Side-chain replacements in a nanobody against UPF0102 protein BN491_01312

The target was UPF0102 protein BN491_01312, from Eubacteriales.

Target sequence: MERLNIENGSKQQRIGARGERLARLYLRLHGYRILQRNYRVAHKEIDIIAKKGSTVAFVEVKTALDSKELPPMLRVGSAKRANMAYAAKYFAANYRQKAVYYRFDIIEVILSEHKIRHIENAFTI

Starting nanobody, numbered sequentially along the chain: QVQLVESGGGLVQAGGSLRLSCAASGIIYIFEAYGWYRQAPGKERELVAGIQIFIGTTYYADSVKGRFTISRDNAKNTVYLQMNSLKPEDTAVYYCAALSVDESDDDYWGQGTQVTVSS

The predicted pose of the binder on its target:
């Protein structure tokens, strides 16, 4: 188990990738359509862009092996918020649909506890 | 190879009940979720009920909440949809889907089973 991480990439990359896949399934099963994954503009990234009804959510996925590694009540730092806002504004300019609302969400995935927590409107710009 | 076979559809009067079954065979351990979808004539396919294995919880569309129940029998590799208090608006082809977390993005779908609810 531990030796696989050296040959197939870092353990943290594999944990993050699984968390993102689980978050996408969670969103799909909650009525979202996935519009983009790993959306990048000028080296700035949004993990998931998803739509439900008239709302488009820009989602940051935070994955940890257990809850001690993930401080769920911490705000997303100002630099990360600025990066997401930049990419989100670019997406919104090209999406151009009337009556669409935009928000920023966090999905927390705790692998050892088999838990997913979706925090809608986790921050504003 | 993965196969999903739905059964249990048919004609029923409003207020009646049906139980749909979805038997999965093949390489099924790669799936993290199962869902029941339906498609009425002239409408888009919609998720009706789902179960995510990782968190062990279920999802229901608002239109069926309290009337439909999704369940899974791991030993038989079978997913069920118990449909109670059926309405004419529930008339559709019902599809079972198996949702994978691998990078292929391919979901697996059954061929569908018709449910018709007469008034």
């Amino acid at each position: 188990m531990e030796r696989l991480n050296i040959e197939n990439g870092s353990k943290q990359q594999r944990i993050g990738a699984r968390g993102e896949r689980l978050a996408r399934l969670y969103l799909r099963l909650h009525g979202y359509r996935i519009l983009q994954r790993n959306y990048r503009v000028a080296h700035k990234e949004i993990d998931i862009i998803a739509k439900k009804g008239s709302t488009v959510a820009f989602v940051e996925v935070k994955t940890a092996l257990d809850s001690k590694e993930l401080p769920p009540m911490l705000r997303v730092g100002s630099a990360k918020r600025a990066n997401m806002a930049y990419a989100a504004k670019y997406f919104a300019a090209n999406y151009r649909q009337k009556a669409v609302y935009y928000r920023f969400d966090i999905i927390e995935v705790i692998l050892s506890e088999h838990k997913i927590r979706h925090i809608e409107n986790a921050f504003t710009i | 190879q993965v196969q999903l076979v739905e059964s249990g559809g048919g004609l029923v009067q409003a207020g009646g009940s049906l139980r749909l079954s979805c038997a999965a065979s093949g390489i099924i351990y790669i799936f993290e979720a199962y869902g029941w979808y339906r498609q009425a004539p002239g409408k888009e396919r919609e998720l009706v009920a789902g179960i995510q294995i990782f968190i062990g919880t279920t999802y229901y569309a608002d239109s069926v909440k309290g009337r439909f129940t999704i369940s899974r029998d791991n030993a038989k590799n079978t997913v069920y949809l118990q449909m109670n208090s059926l309405k004419p608006e529930d008339t559709a082809v019902y599809y079972c889907a198996a949702l994978s977390v691998d990078e292929s993005d391919d979901d697996y779908w059954g061929q569908g089973t018709q449910v018709t609810v007469s008034s």

All structures and binding outcomes here were predicted, with no experimental measurements behind them.

1. Q52F in CDR2 versus the starting design: stronger predicted binding. Gln52 had rested against the target's Tyr26 and Leu29. Phe52 kept both and also reached target residues Leu22, Leu25 and Ile116, although the binder's Leu99 lost contact with the target's Arg28. An aromatic ring probably filled this hydrophobic patch better than a polar amide could. This variant became the baseline, the design on which further replacements were made and judged.

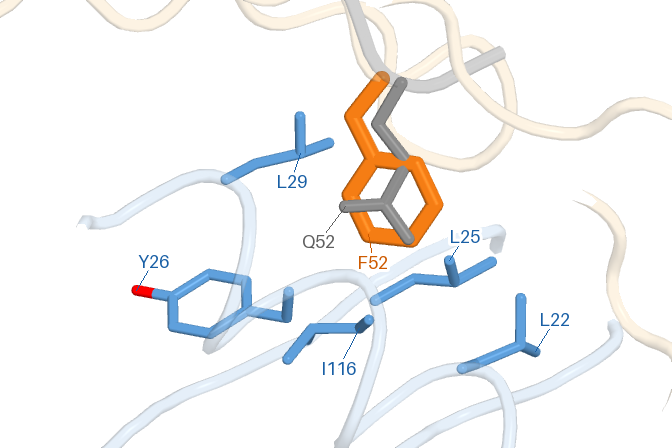
Q52F beside target Leu22, Leu25, Tyr26, Leu29 and Ile116, with the old side chain gray, the new one orange and target residues blue. Throughout, dashed lines are the polar contacts of just the one model drawn; only those that persist from model to model count as bonds in the text.

2. Compared with the baseline, the binder carrying V101A in CDR3 showed a gain in predicted affinity. Ala101 retained valine's backbone hydrogen bond to the target's Arg21 and its contact with target Leu22, but no longer reached Leu25. The binder's Glu103 also eased away from target Arg21. Lost contacts did not explain a gain, though removing a branched side chain may have let the loop sit more comfortably. Ala101 was carried forward.

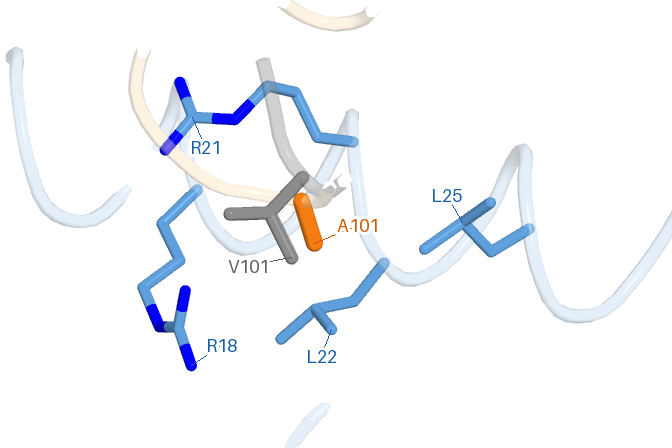
V101A with target Arg18, Arg21, Leu22 and Leu25.

3. When the binder received Y34N in CDR1, F52P in CDR2 and S100R in CDR3, its complex was predicted to form far less readily than the baseline's. No reliable bound arrangement emerged, so there were no new contacts to read. Previously, the binder's Tyr34 and Ser100 had only grazed target Leu29 and Leu25, respectively, while Phe52 covered the hydrophobic patch. Proline, which removes that aromatic ring and constrains the backbone, was a plausible culprit, but the replacements were not separated. All were dropped.

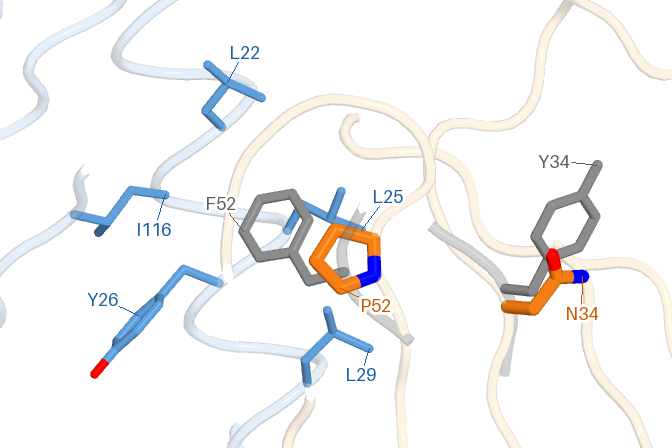
F52P and Y34N with target Leu22, Leu25, Tyr26, Leu29 and Ile116.

4. Once I51V in CDR2 and S100P and A101Y in CDR3 were in the sequence, computed affinity was lower. Val51 brushed the target's Leu29 as isoleucine had, while Pro100 lost serine's faint contact with target Leu25. Tyr101 only skimmed the target's Arg21, without alanine's backbone hydrogen bond to it or the contact with target Leu22. A rigid proline next to a bulky ring may have displaced the loop, though no single replacement could be blamed. The baseline stood.

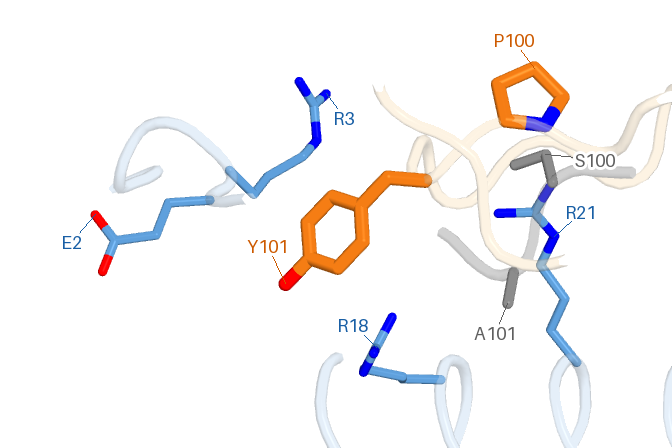
A101Y and S100P, with the old binder laid onto the new pose, beside target Glu2, Arg3, Arg18 and Arg21.

5. With G50A applied in CDR2, modelled binding was roughly maintained. Glycine and alanine both made only marginal contact with the target's Leu29, so the added methyl group apparently found little to bury against. Elsewhere, the binder's Tyr59 lost its contact with target His30, at no clear net cost. The baseline kept Gly50.

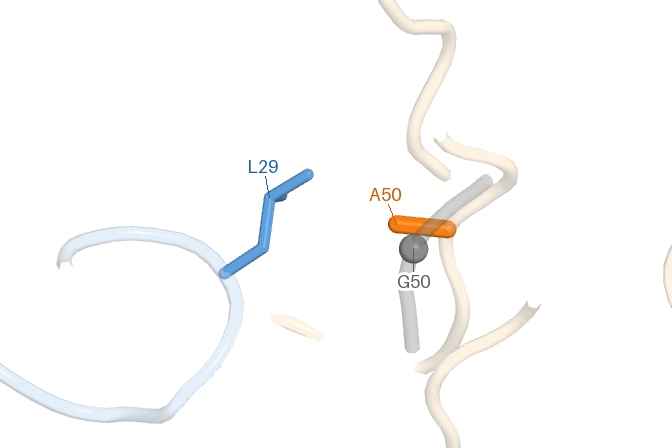
G50A beside target Leu29.

6. Predicted binding after I55D in CDR2 plus L99F and D105E in CDR3 was better than the baseline's. Phe99 kept leucine's contacts with target Leu25 and Arg28 and added Leu29. Glu105 preserved the salt bridges to target Arg24 and Arg37 and also lay against Arg21. Asp55, however, gave up isoleucine's packing against target Tyr26, Lys115 and Ile116, leaving only glancing contacts. The binder's Ala33, Phe54 and Tyr59 picked up target Leu29, Lys115 and Gly31, respectively, while its Phe52 lost Leu29. The larger ring and longer acid may have outweighed the lost packing, but this variant alone could not divide the credit. All three replacements entered the baseline.

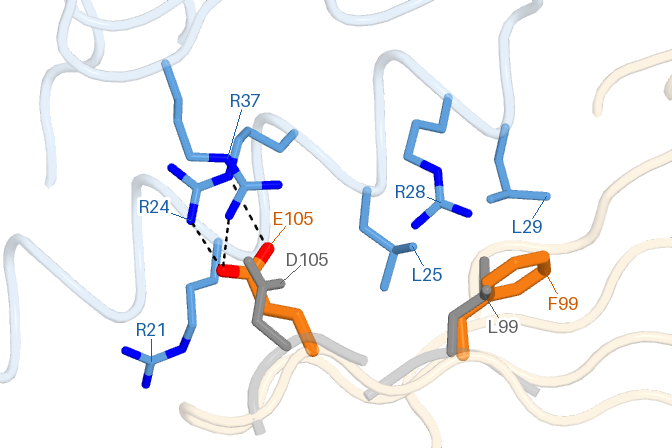
L99F and D105E with target Arg21, Arg24, Leu25, Arg28, Leu29 and Arg37.

7. T57S in CDR2 versus the baseline: about equivalent in predicted binding. Threonine and serine each sat in light contact with the target's Tyr26 and His30. The replacement preserved the hydroxyl and removed a methyl group that seemed to contribute little. Thr57 stayed.

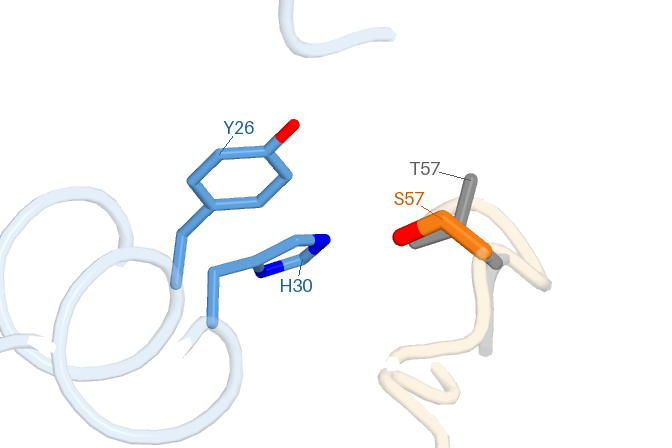
T57S beside target Tyr26 and His30.

8. Relative to the baseline, the binder carrying I53Y in CDR2 showed essentially no change in computed affinity. Neither side chain made a lasting contact with the target, despite lying between the binder's Phe52 and Phe54 in sequence. Phe52 regained target Leu29, and the binder's Tyr59 lost target Gly31. An extra ring apparently offered nothing where it had no surface to meet, and it was not kept.

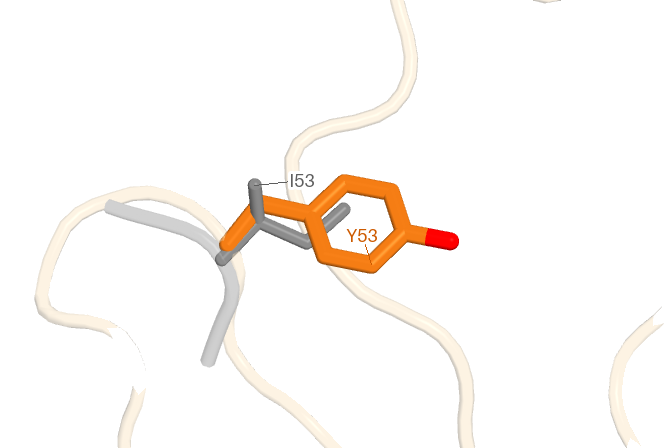
I53Y, with no target residue close enough to be drawn.

9. When the binder underwent Y29S in CDR1, the complex was expected to form about as readily as before. The binder's Tyr29 had no persistent target contact, and neither did the serine. That probably explained why such a large cut in side-chain size was tolerated. The baseline was left alone.

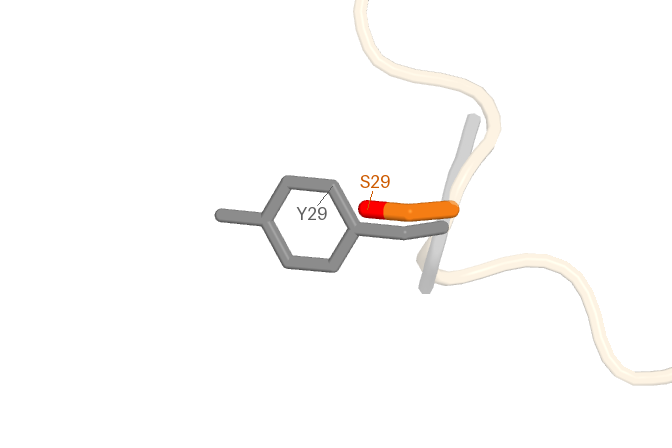
Y29S, with no target residue near enough to show.

10. Once G35S in CDR1, F54Y in CDR2 and D102G in CDR3 were in place, predicted affinity was lower. Phe54 had nestled among target Leu22, Val109, Leu111, His114, Lys115 and Ile116. Tyr54 hydrogen-bonded to the Leu111 backbone but kept close packing only with Leu22, His114 and Ile116. Ser35 still just grazed target Leu29, Gly102 preserved the backbone hydrogen bond to target Arg21, and the binder's Phe52 regained Leu29. The contacts suggested that a hydroxyl fitted poorly in this largely nonpolar pocket, although the other replacements could have contributed. None was retained.

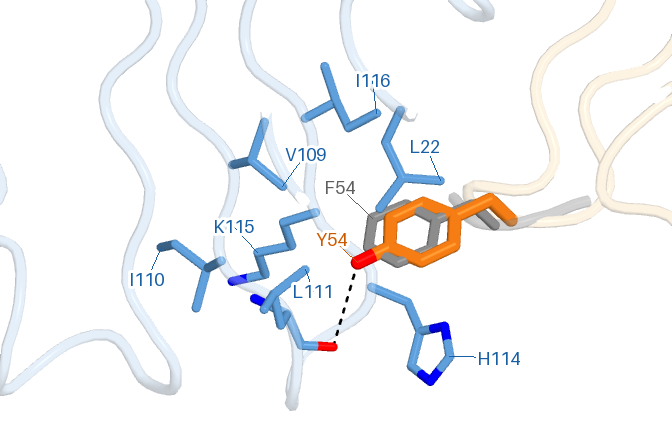
F54Y among target Leu22, Val109, Ile110, Leu111, His114, Lys115 and Ile116.

11. With Y59W applied in CDR2, predicted binding held at about the baseline level. Tryptophan lay against the same target residues as tyrosine: Leu29, His30 and Gly31, where a helix gives way to a loop. This surface seemed to accept either ring without rewarding the larger one. Tyr59 remained.

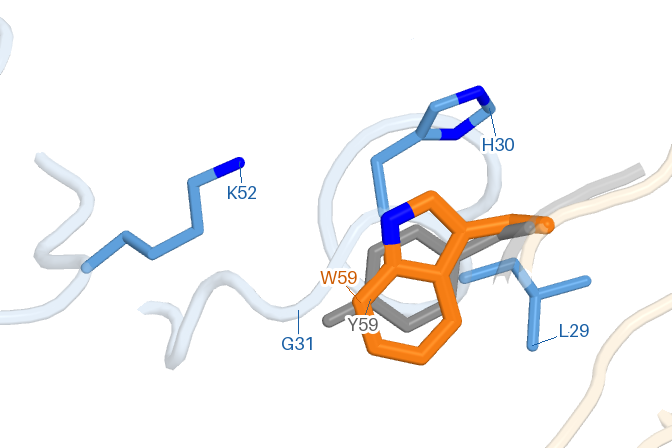
Y59W with target Leu29, His30, Gly31 and Lys52.

12. Modelled binding after F54L in CDR2 was worse than the baseline's. Leu54 held on to the target's His114 but lost Leu22, Val109, Leu111, Lys115 and Ile116. The binder's Glu32 and Phe52 gained target Leu25 and Leu29, respectively, and its Tyr59 lost target Gly31. This lone replacement suggested that being hydrophobic was not enough here, and that the pocket favored the reach and flat face of a phenyl ring. Phe54 stayed.

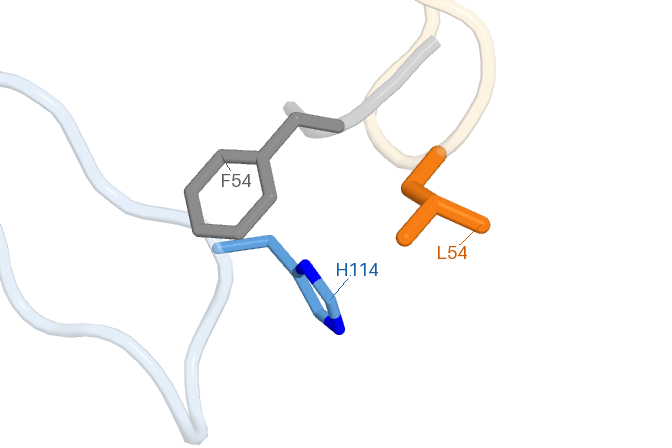
F54L, with the old binder laid onto the new pose, beside target His114.

13. E105D in CDR3 versus the baseline: weaker predicted binding. This reversal isolated one replacement from variant 6 and indicated that glutamate was useful in its own right. The contacts did not show why, since both acids leaned on target Arg21 and formed salt bridges with Arg24 and Arg37, and the binder's Phe52 even recovered target Leu29. Glutamate's extra methylene may have allowed better salt-bridge geometry. Glu105 was kept.

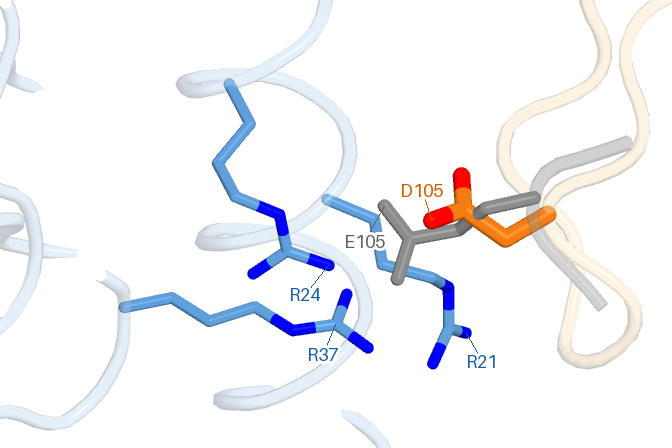
E105D with target Arg21, Arg24 and Arg37.

14. Once E103Q was in CDR3, expected affinity was about unchanged. Glu103 had made only a faint contact with the target's Arg21. The neutral Gln103 instead hydrogen-bonded to the backbone of target Ile6 and rested against Ile6 and Glu7. The charge seemed dispensable, and the new contacts near the target's N-terminus brought no net benefit. The replacement was not adopted.

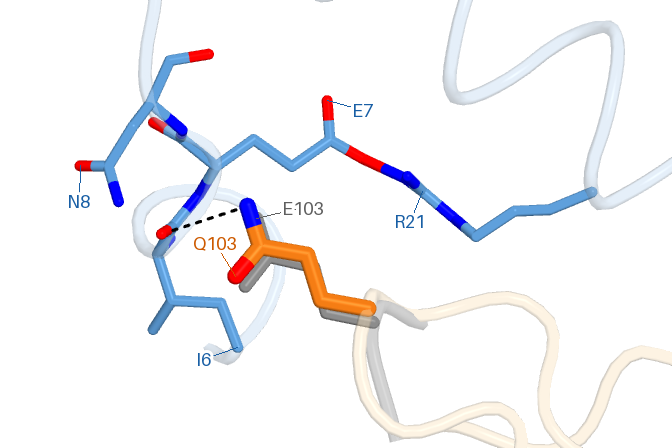
E103Q with target Ile6, Glu7, Asn8 and Arg21.

15. With F52S applied in CDR2, predicted binding was greatly reduced. In this baseline, Phe52 sat against target Leu25, Tyr26 and Ile116, whereas Ser52 managed only a light touch on Leu29. A small polar side chain probably left the hydrophobic patch unfilled. Because nothing else was replaced, this was direct support for the importance of Phe52, which stayed.

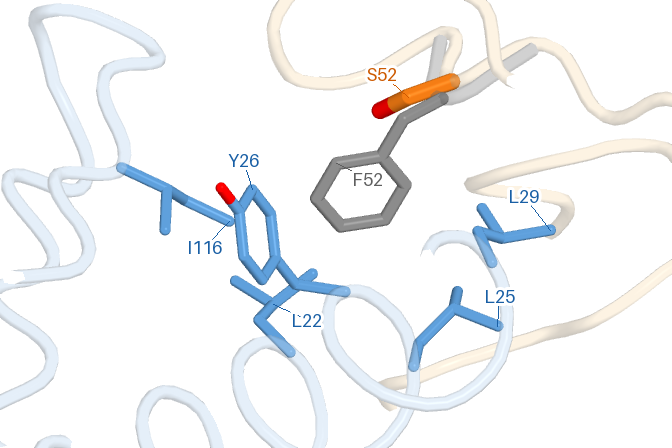
F52S with target Leu22, Leu25, Tyr26, Leu29 and Ile116.

16. Computed binding after A33G in CDR1 was better than that of the baseline. Ala33 had pressed against target Leu25 and Leu29, which Gly33 hardly reached. In exchange, the binder's Phe52 regained target Leu29 and its Thr57 formed a hydrogen bond to target His30. Removing the methyl group may have let CDR2 settle more snugly against the helix. The restored Phe52 contact was unlikely to be the whole reason, as it had also appeared in neutral and weaker variants. Gly33 joined the baseline.

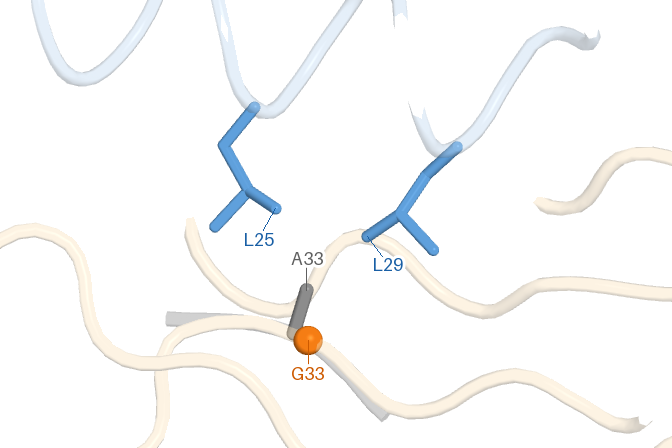
A33G beside target Leu25 and Leu29.

17. When the binder took on Y34H in CDR1 with F52R and Y59G in CDR2, the complex was predicted to form less readily. Arg52 hydrogen-bonded to the backbone of target His114 and kept Ile116, but lost phenylalanine's contacts with Leu22, Leu25, Tyr26 and Leu29. Gly59 surrendered tyrosine's hold on target Leu29, His30 and Gly31, while His34 remained as marginal as Tyr34. The binder's Phe54 also slipped off target Leu22, Val109 and Leu111, although its Glu32 gained target Leu25. The broad loss of nonpolar packing was the likely cause, with each replacement's share unresolved. The variant was discarded.

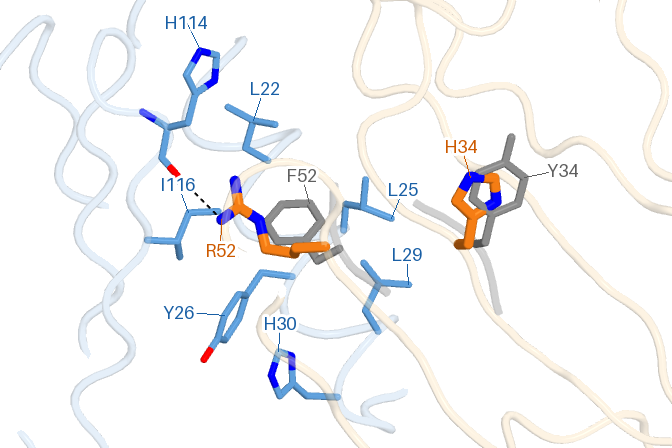
F52R and Y34H with target Leu22, Leu25, Tyr26, Leu29, His30, His114 and Ile116.

The best design overall was variant 16, carrying A33G, Q52F, I55D, L99F, V101A and D105E. It was predicted to bind far better than the starting nanobody, and its interface was modelled with confidence.

Final sequence: QVQLVESGGGLVQAGGSLRLSCAASGIIYIFEGYGWYRQAPGKERELVAGIFIFDGTTYYADSVKGRFTISRDNAKNTVYLQMNSLKPEDTAVYYCAAFSADESEDDYWGQGTQVTVSS

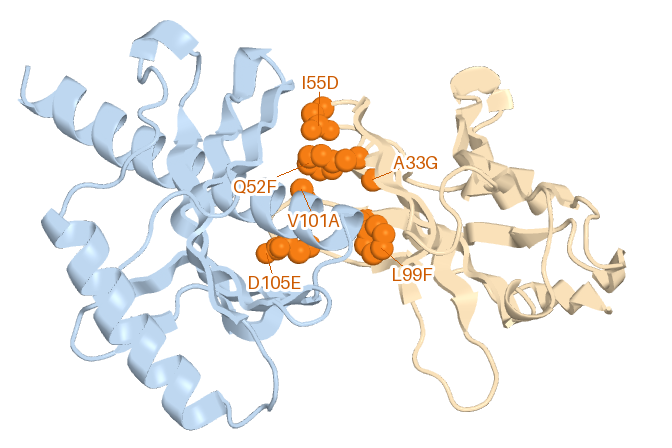
The whole final complex, with the target pale blue, the binder pale orange and the side chains that differ from the start as orange spheres.

For this target, the predictions favored two phenylalanines in CDR2. Phe52 covered the target's Leu22, Leu25, Tyr26, Leu29 and Ile116, while Phe54 filled the pocket between target Leu22 and the stretch from Val109 to Ile116. The binder's Leu47, Tyr59 and Phe99 gathered around target Leu29, although Phe99 was never tested alone and tryptophan served about equally at position 59. Beside these rings, smaller residues were preferred: glycine at binder position 33 and alanine at 101.

Around that core, the favored design paired its Glu32 with target Arg18, Glu105 with target Arg24 and Arg37, and Asp107 with target Arg28. Of these acids only position 105 was varied, and glutamate did better than aspartate. Binder positions 101 and 102 made backbone hydrogen bonds to target Arg21, and Thr57 hydrogen-bonded to target His30.

The predictions argued against serine or glutamine at binder position 52 and leucine at 54. Combinations containing proline or arginine at 52, tyrosine at 54, glycine at 59, or proline at 100 with tyrosine at 101 were also disfavored, with individual blame uncertain. The replacements tried at binder positions 29, 50, 53, 57 and 103 made little difference, and variants that gained a hydrogen bond while giving up aromatic packing at 52 or 54 were predicted to bind more weakly.